# Reading a minibinder's interface with a sigma factor

Our target is an RNA polymerase sigma factor from the Parcubacteria group: MAEAGSSSSDFLKLLSKIANGDKSKAEQLVSDYKDFILEEAKRCKAKYQRKYEVWCELSLDDLFAEGVVGLLQAVKDVGYWNKFSDCVRKMIKEKILAAIIREIDFKAFNSRLKEELAAYRKVRARLFRKLRRSPTIAELVKATKLSSDKVEQLEKLHQIAMDYEYE

Our starting design is an 80-residue minibinder: MYRRARRRLRRLGFSESNIEFIIRVLDIKAGYPDALARRLRRWLDTLREDSRAYRNLRRLLRNPDEFREVYFEFLDEAYP

This is the structural model for those sequences.
């Protein structure tokens, strides 16, 4: 593709061909960055699972694919040829990191919701025991100190969970 | 571990495996007596009419005062 001892102009022509859909050149570029993308995926996954204390369900293959998206998007932003390897490495890292953070935020949200539901169940059952009847939404709002919208959300979720838990 | 509720279920003649099932349903349906009654009646419908579980469950479901005592003994222990 590029000439031996080629200038930055030759490298820009390569990137232009890839941006215009040259599959062979795109595959070669991905192959050139394969070890970097894989190592960055491993490093980021381990670091952020440890930092947030949450298991990231994305596989290394999933993160590799995100890194490839970053690589090919950097090609379309050609105009940084003097620092292409640095720019593309940053974009690869950013795509991998964004995918990990999105997955971790989803899991942290689900874990928090489960804790809220468990607390709601206890308050509602205790209130039912004291009242000897189903509590009203207003009584639940007062007892839980949650908004009425939140109480309605948790009641719907509890009904669903109750329907799935039996022998 | 719900000692009073379990003792009452034993007095009513339930086997230990039946007691474990009933306790699980009581916990899942805590604070929802209509859902509890529906679940236990569904279980009754699956049992052989000549089984010990059928006779004891039918007796319990037909005796509202006894059913209520089991239910609130469980709630008192599980959700003080």
């Amino acid at each position: 593709m590029a000439e031996a001892g080629s200038s930055s102009s030759d490298f820009l022509k390569l990137l232009s061909k890839i941006a215009n859909g040259d599959k062979s050149k795109a595959e070669q570029l991905v192959s050139d960055y394969k070890d970097f993308i894989l190592e960055e995926a491993k490093r980021c996954k381990a670091k952020y699972q440890r930092k947030y204390e949450v298991w990231c369900e994305l596989s290394l293959d999933d993160l590799f694919a995100e890194g490839v998206v970053g690589l090919l998007q950097a090609v379309k932003d050609v105009g940084y040829w003097n620092k292409f390897s640095d720019c593309v490495r940053k974009m690869i890292k950013e795509k991998i990191l964004a995918a990990i953070i999105r997955e971790i935020d989803f899991k942290a949200f689900n874990s928090r919701l489960k804790e809220e539901l468990a607390a709601y169940r206890k308050v509602r059952a205790r209130l039912f025991r004291k009242l000897r009847r189903s509590p009203t939404i207003a009584e639940l709002v007062k007892a839980t100190k949650l908004s009425s919208d939140k109480v309605e959300q948790l009641e719907k979720l509890h009904q669903i969970a109750m329907d799935y838990e039996y022998e | 571990m719900y000692r009073r509720a379990r003792r009452r279920l034993r007095r009513l003649g339930f086997s230990e495996s039946n007691i474990e099932f009933i306790i699980r349903v009581l916990d899942i349906k805590a604070g929802y007596p209509d859902a509890l009654a529906r679940r236990l009646r569904r279980w009754l419908d699956t049992l052989r009419e000549d089984s010990r579980a059928y006779r004891n469950l039918r007796r319990l479901l037909r005796n509202p005062d006894e059913f209520r005592e089991v239910y609130f003994e469980f709630l008192d222990e599980a959700y003080p």

The site has two parts: a largely basic stretch of the target from Y120 to R132, and a more acidic one from E155 to E167. Binder Y32 reaches from a loop to touch both. The binder's helix 2 meets target M162, while its helix 5 lies against target F128 and R129.

Every structure and binding effect we discuss is computed, not measured. Each mutant is built on the best design so far, the incumbent, and compared with it.

## 1. A30->M

We begin with A30->M, which is expected to reduce affinity sharply. Binder A30 sits in the loop after helix 2, just grazing target A125. With methionine there, no reliable complex is predicted. The long side chain may simply have too little room.

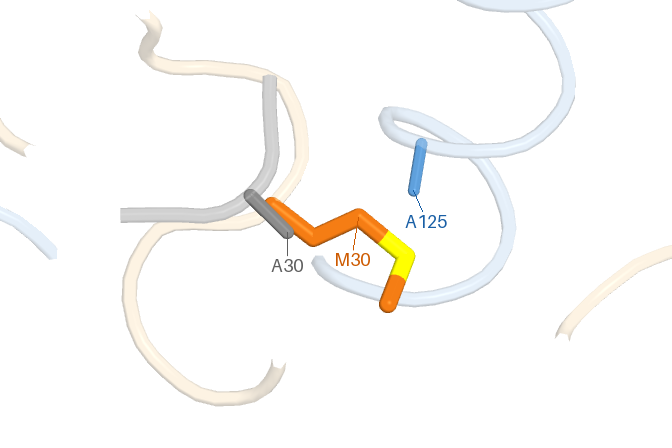
A30->M beside target A125, with the old side chain gray, the new one orange and target residues blue. Throughout, dashed lines are the polar contacts of just the one model drawn; some don't hold up in repeat predictions, and the text doesn't count them.

## 2. Y32->D

Y32->D should also reduce affinity greatly, the prediction says. The binder's tyrosine hydrogen-bonds to target R124 and E155 and rests against both, as well as H158 and M162. The mutant has no trustworthy placement. Aspartate is probably too short to span these residues, and it would bring negative charge toward E155.

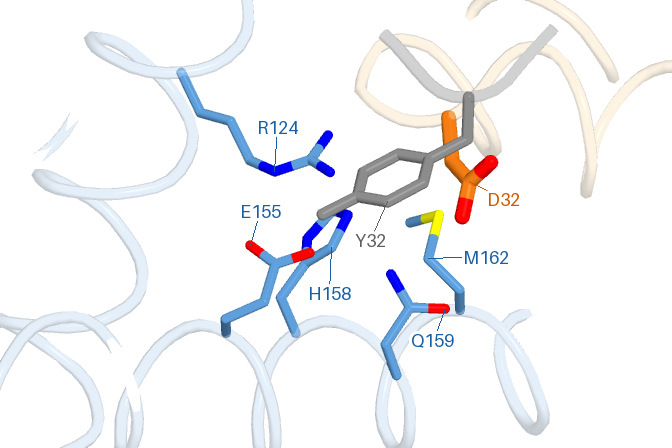
Y32->D among target R124, E155, H158 and M162.

## 3. P33->L/Y71->V/Y79->M

Together, P33->L/Y71->V/Y79->M are expected to reduce affinity severely. In the incumbent, P33 in helix 3 and Y71 in helix 5 both touch target F128, while Y79, near the binder's end, lies on target K122 and A125. We get no convincing complex, and cannot divide the blame among the substitutions.

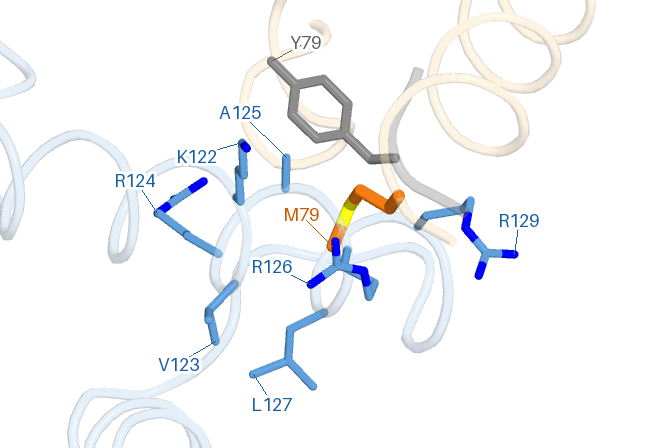
Y79->M, laid onto the earlier design's pose, near target K122, A125, R126 and R129.

## 4. K29->H

The substitution K29->H is expected to enhance affinity greatly. Binder K29, in helix 2, leans on target M162 and hydrogen-bonds to its backbone. Histidine keeps the packing but drops the bond. A compact ring may suit methionine better than a flexible, charged chain, though the contacts alone do not explain so large a gain. This mutant becomes the incumbent.

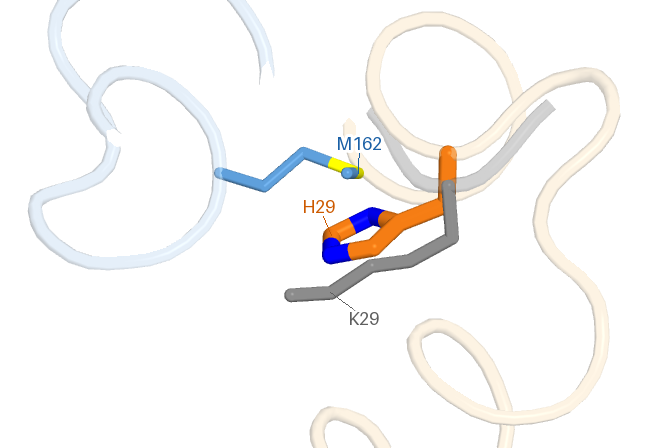
K29->H next to target M162.

## 5. R39->S

With R39->S, we expect reduced affinity. The incumbent's R39 extends from helix 3 to form a salt bridge with target E165, whereas serine merely brushes target Y166. Elsewhere, the backbone of binder I28 trades its hydrogen bond to target H158 for one to R121, and binder Y32 loses contact with target M162. The missing charge pair is a likely cause, and we keep arginine.

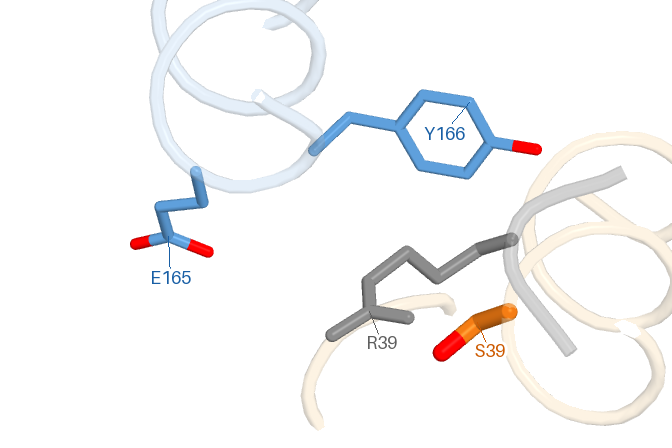
R39->S with target E165 and Y166.

## 6. Y32->Q

Y32->Q is expected to reduce affinity by a wide margin. Tyrosine links target R124 and E155 while covering H158 and M162; with glutamine, the binder finds no dependable position. Glutamine is neutral and can hydrogen-bond, so charge cannot explain both this result and the aspartate one. Losing the large ring could.

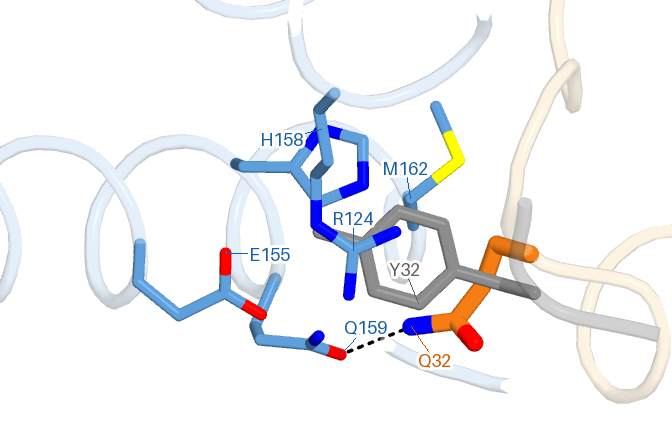
Y32->Q surrounded by target R124, E155, H158 and M162.

## 7. H29->Q/D76->V/P80->E

For H29->Q/D76->V/P80->E, the expectation is much reduced affinity. Beforehand, binder H29 touches target M162, D76 in helix 5 forms a salt bridge with target R129, and the backbone of the terminal P80 bonds to target R126. Afterward, the predicted arrangement is too uncertain to read. Valine cannot make that salt bridge, but any of the substitutions could contribute.

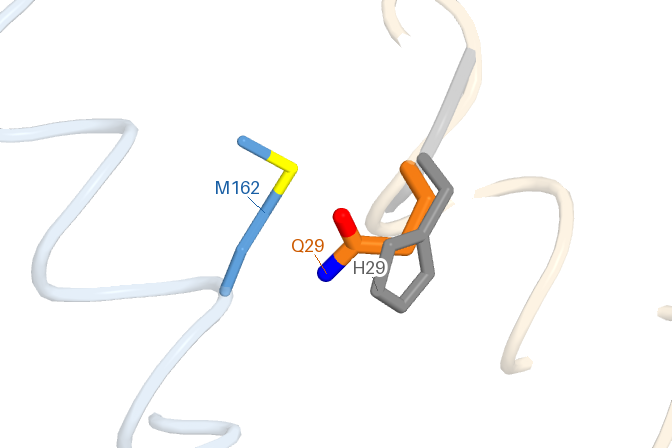
H29->Q beside target M162, with the mutant laid onto the earlier design's pose.

## 8. A30->V/Y32->H/F72->W

The combination A30->V/Y32->H/F72->W is expected to reduce affinity. Valine settles against target A125, and tryptophan in helix 5 adds target R129 to the existing contacts with F128 and R132. Histidine still bonds to target E155, but loses tyrosine's bond to R124 and its packing against E155 and H158. Binder Y79 also loses its backbone bond to target R129. The losses seem to outweigh the gains, though no substitution is isolated here.

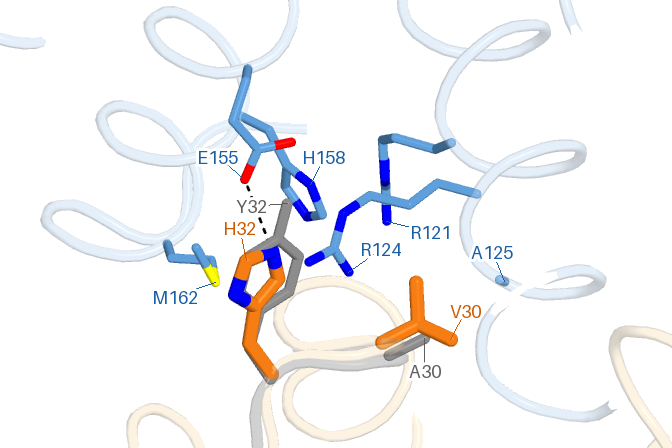
Y32->H and A30->V near target R124, A125, E155 and M162, with the old binder laid onto the new pose.

## 9. F72->Y

F72->Y is expected to leave affinity about the same. Either ring lies against target F128 and R132, and the added hydroxyl finds no new partner. The incumbent stays, with its phenylalanine.

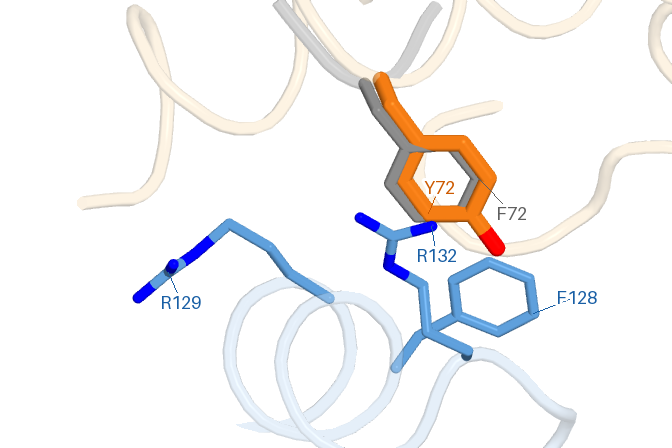
F72->Y alongside target F128, R129 and R132.

## 10. I28->F

We expect I28->F to enhance affinity. In the binder's helix 2, isoleucine contacts target A161, M162 and E165. Phenylalanine keeps the first two and exchanges E165 for packing against target H158, to which its backbone remains hydrogen-bonded. A broad aromatic face plausibly fits this patch better than a branched chain. We carry F28 forward with H29.

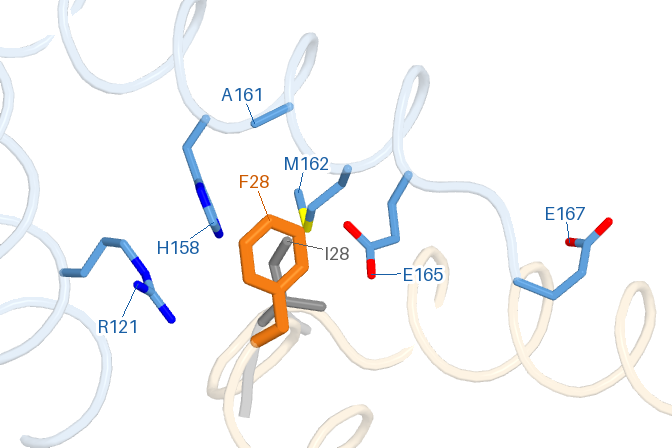
I28->F among target H158, A161, M162 and E165.

## 11. H29->F/G31->W/F72->Q

A large reduction in affinity is expected from H29->F/G31->W/F72->Q. The incumbent's H29 meets target M162, the backbone of its loop residue G31 bonds to target R124, and its F72 covers target F128 and R132. No credible bound structure emerges for the mutant. Tryptophan could crowd the loop, but the other substitutions may matter too.

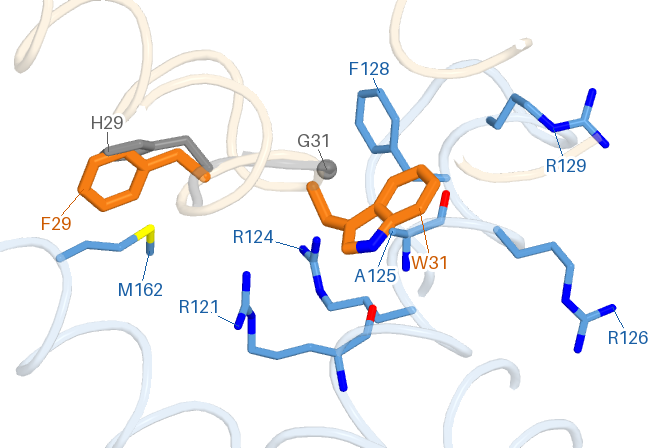
G31->W and H29->F, laid onto the earlier design's pose, near target R124, A125, F128 and M162.

## 12. Y79->Q

Y79->Q is expected to reduce affinity steeply. The binder's tyrosine lies across target K122, A125 and R126, with its backbone bonded to R129. Glutamine gives all this up and only rests against R129. A new salt bridge between binder D27 and target R121 apparently cannot make up for the lost coverage.

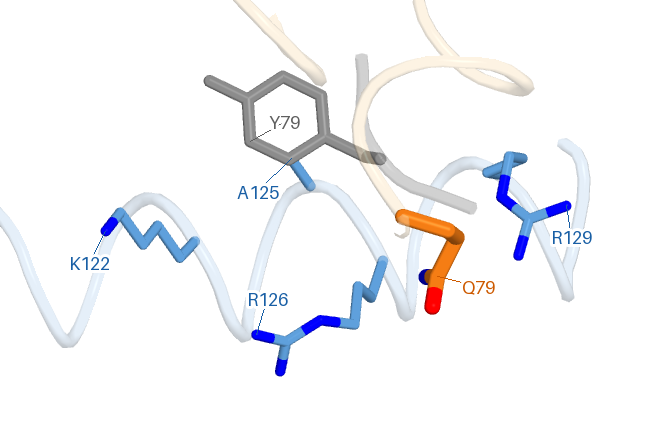
Y79->Q with target K122, A125, R126 and R129.

## 13. A37->S

Expected affinity is essentially unchanged by A37->S. Neither residue at this position in the binder's helix 3 makes lasting contact with the target, which probably explains the indifference. We retain alanine.

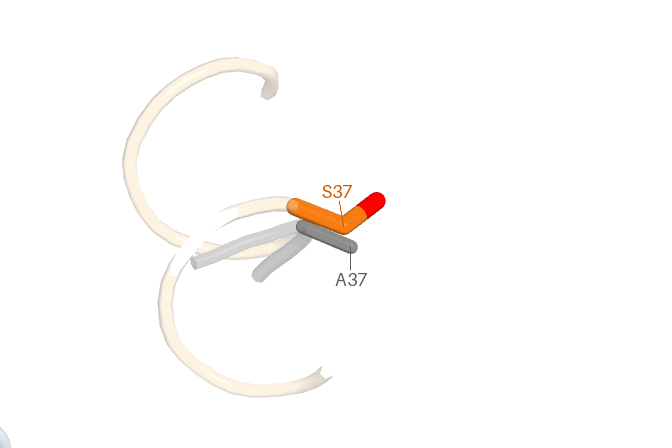
A37->S, with no target residue close enough to draw.

## 14. D65->S

D65->S is likewise expected to make little difference to affinity. In the binder's helix 5, neither aspartate nor serine steadily engages the target, so removing the charge breaks no interface pairing. The incumbent stands.

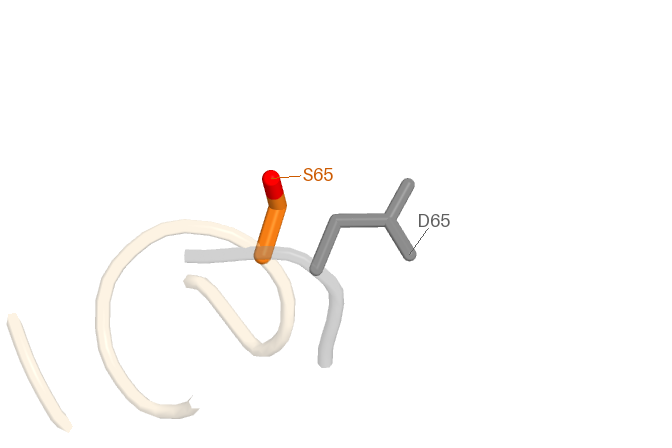
D65->S, with no target residue within drawing range.

## 15. N63->D/D65->S/F72->Y

Made together, N63->D/D65->S/F72->Y are expected to enhance affinity. Binder positions 63, in a loop, and 65 have no persistent target contact before or after, and Y72 touches target F128 and R132 as phenylalanine does. Elsewhere, binder H29 gains contact with target E167.

It is tempting to credit N63->D, since the other two look neutral separately. But we never see it alone, the effect may need the combination, and the local contacts offer no explanation. All three enter the incumbent.

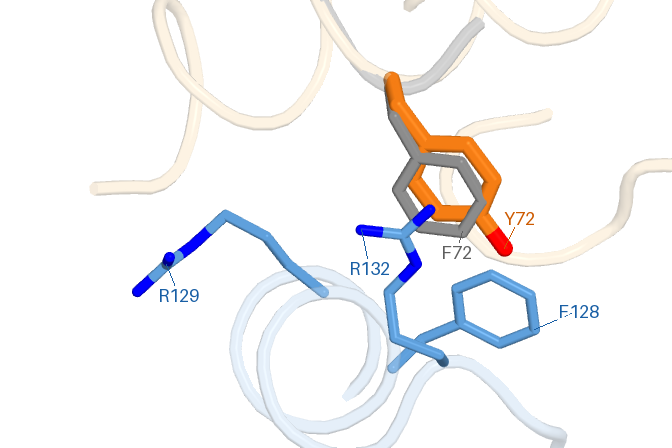
F72->Y near target F128, R129 and R132.

## 16. Y79->M

On its own, Y79->M is expected to reduce affinity. Methionine preserves the packing on target A125 and R126 and the backbone bond to R129, but loses K122. Recall that glutamine loses more and fares worse against its own incumbent. A hydrophobic chain seems to do part of the ring's job. We keep tyrosine.

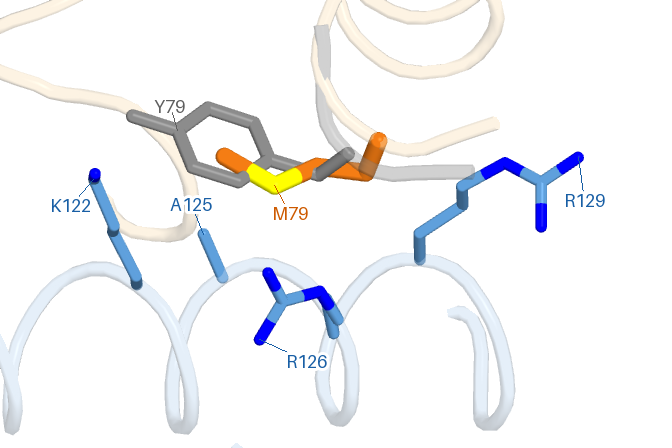
Y79->M beside target K122, A125, R126 and R129.

## 17. Y32->F

We expect Y32->F to reduce affinity. The ring still touches target R124, E155, H158 and M162, but without the hydroxyl, the hydrogen bonds to R124 and E155 vanish. Binder H29 and R39 also lose their contacts with target E167, including R39's salt bridge. This suggests that the ring seats the loop and the hydroxyl adds further grip. Y32 stays.

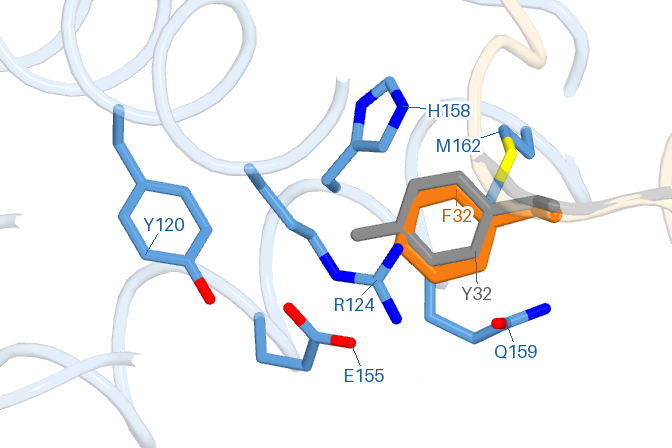
Y32->F amid target R124, E155, H158 and M162.

## 18. G31->A

G31->A is expected to reduce affinity drastically. Alanine touches target R124, A125 and F128, but glycine's backbone bond to R124 is gone. Binder D27 gains a salt bridge with target R121, while binder F28 loses contact with that arginine, and binder H29 and R39 stop packing against target E167. Even a methyl group appears to shift the loop, so new contacts need not mean a better fit.

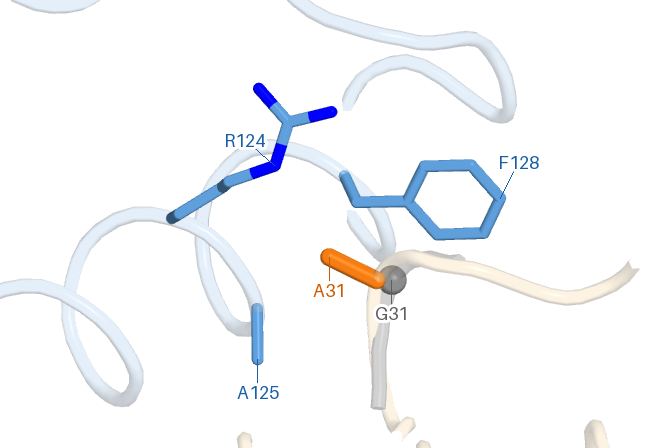
G31->A with target R124, A125 and F128.

## What this target wants

The best design carries I28->F/K29->H/N63->D/D65->S/F72->Y. Its interface is predicted with confidence, and its expected affinity is far above that of the start.

Here is its sequence: MYRRARRRLRRLGFSESNIEFIIRVLDFHAGYPDALARRLRRWLDTLREDSRAYRNLRRLLRDPSEFREVYYEFLDEAYP

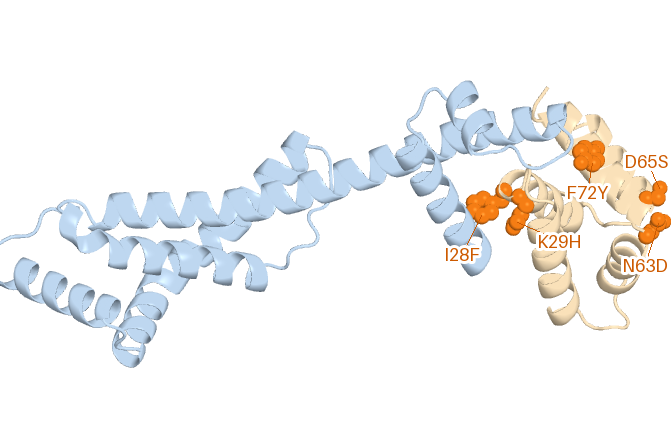
The whole final complex, with the target pale blue, the binder pale orange and side chains that differ from the start as orange spheres.

So what do the predictions favor? In the binder's central loop, they favor a small residue at 30, glycine at 31 and tyrosine at 32, whose ring and hydroxyl join the two parts of the site. Just before it, they prefer rings, F28 and H29, against the target's patch around M162. They also favor positive charge facing the target's acidic E165 and E167, supplied by binder R39 and joined at E165 by binder R42.

Along the target's basic stretch, the favored design gathers P33, Y71, L75 and phenylalanine or tyrosine at 72 around target F128, and pairs D76 with target R129, though of these only position 72 is tested alone. At binder position 79, tyrosine is preferred for covering target K122, A125 and R126.

The predictions argue against adding bulk at binder positions 30 or 31, stripping the ring or hydroxyl from Y32, removing the charge at 39, and replacing Y79 with a flexible chain, especially a polar one.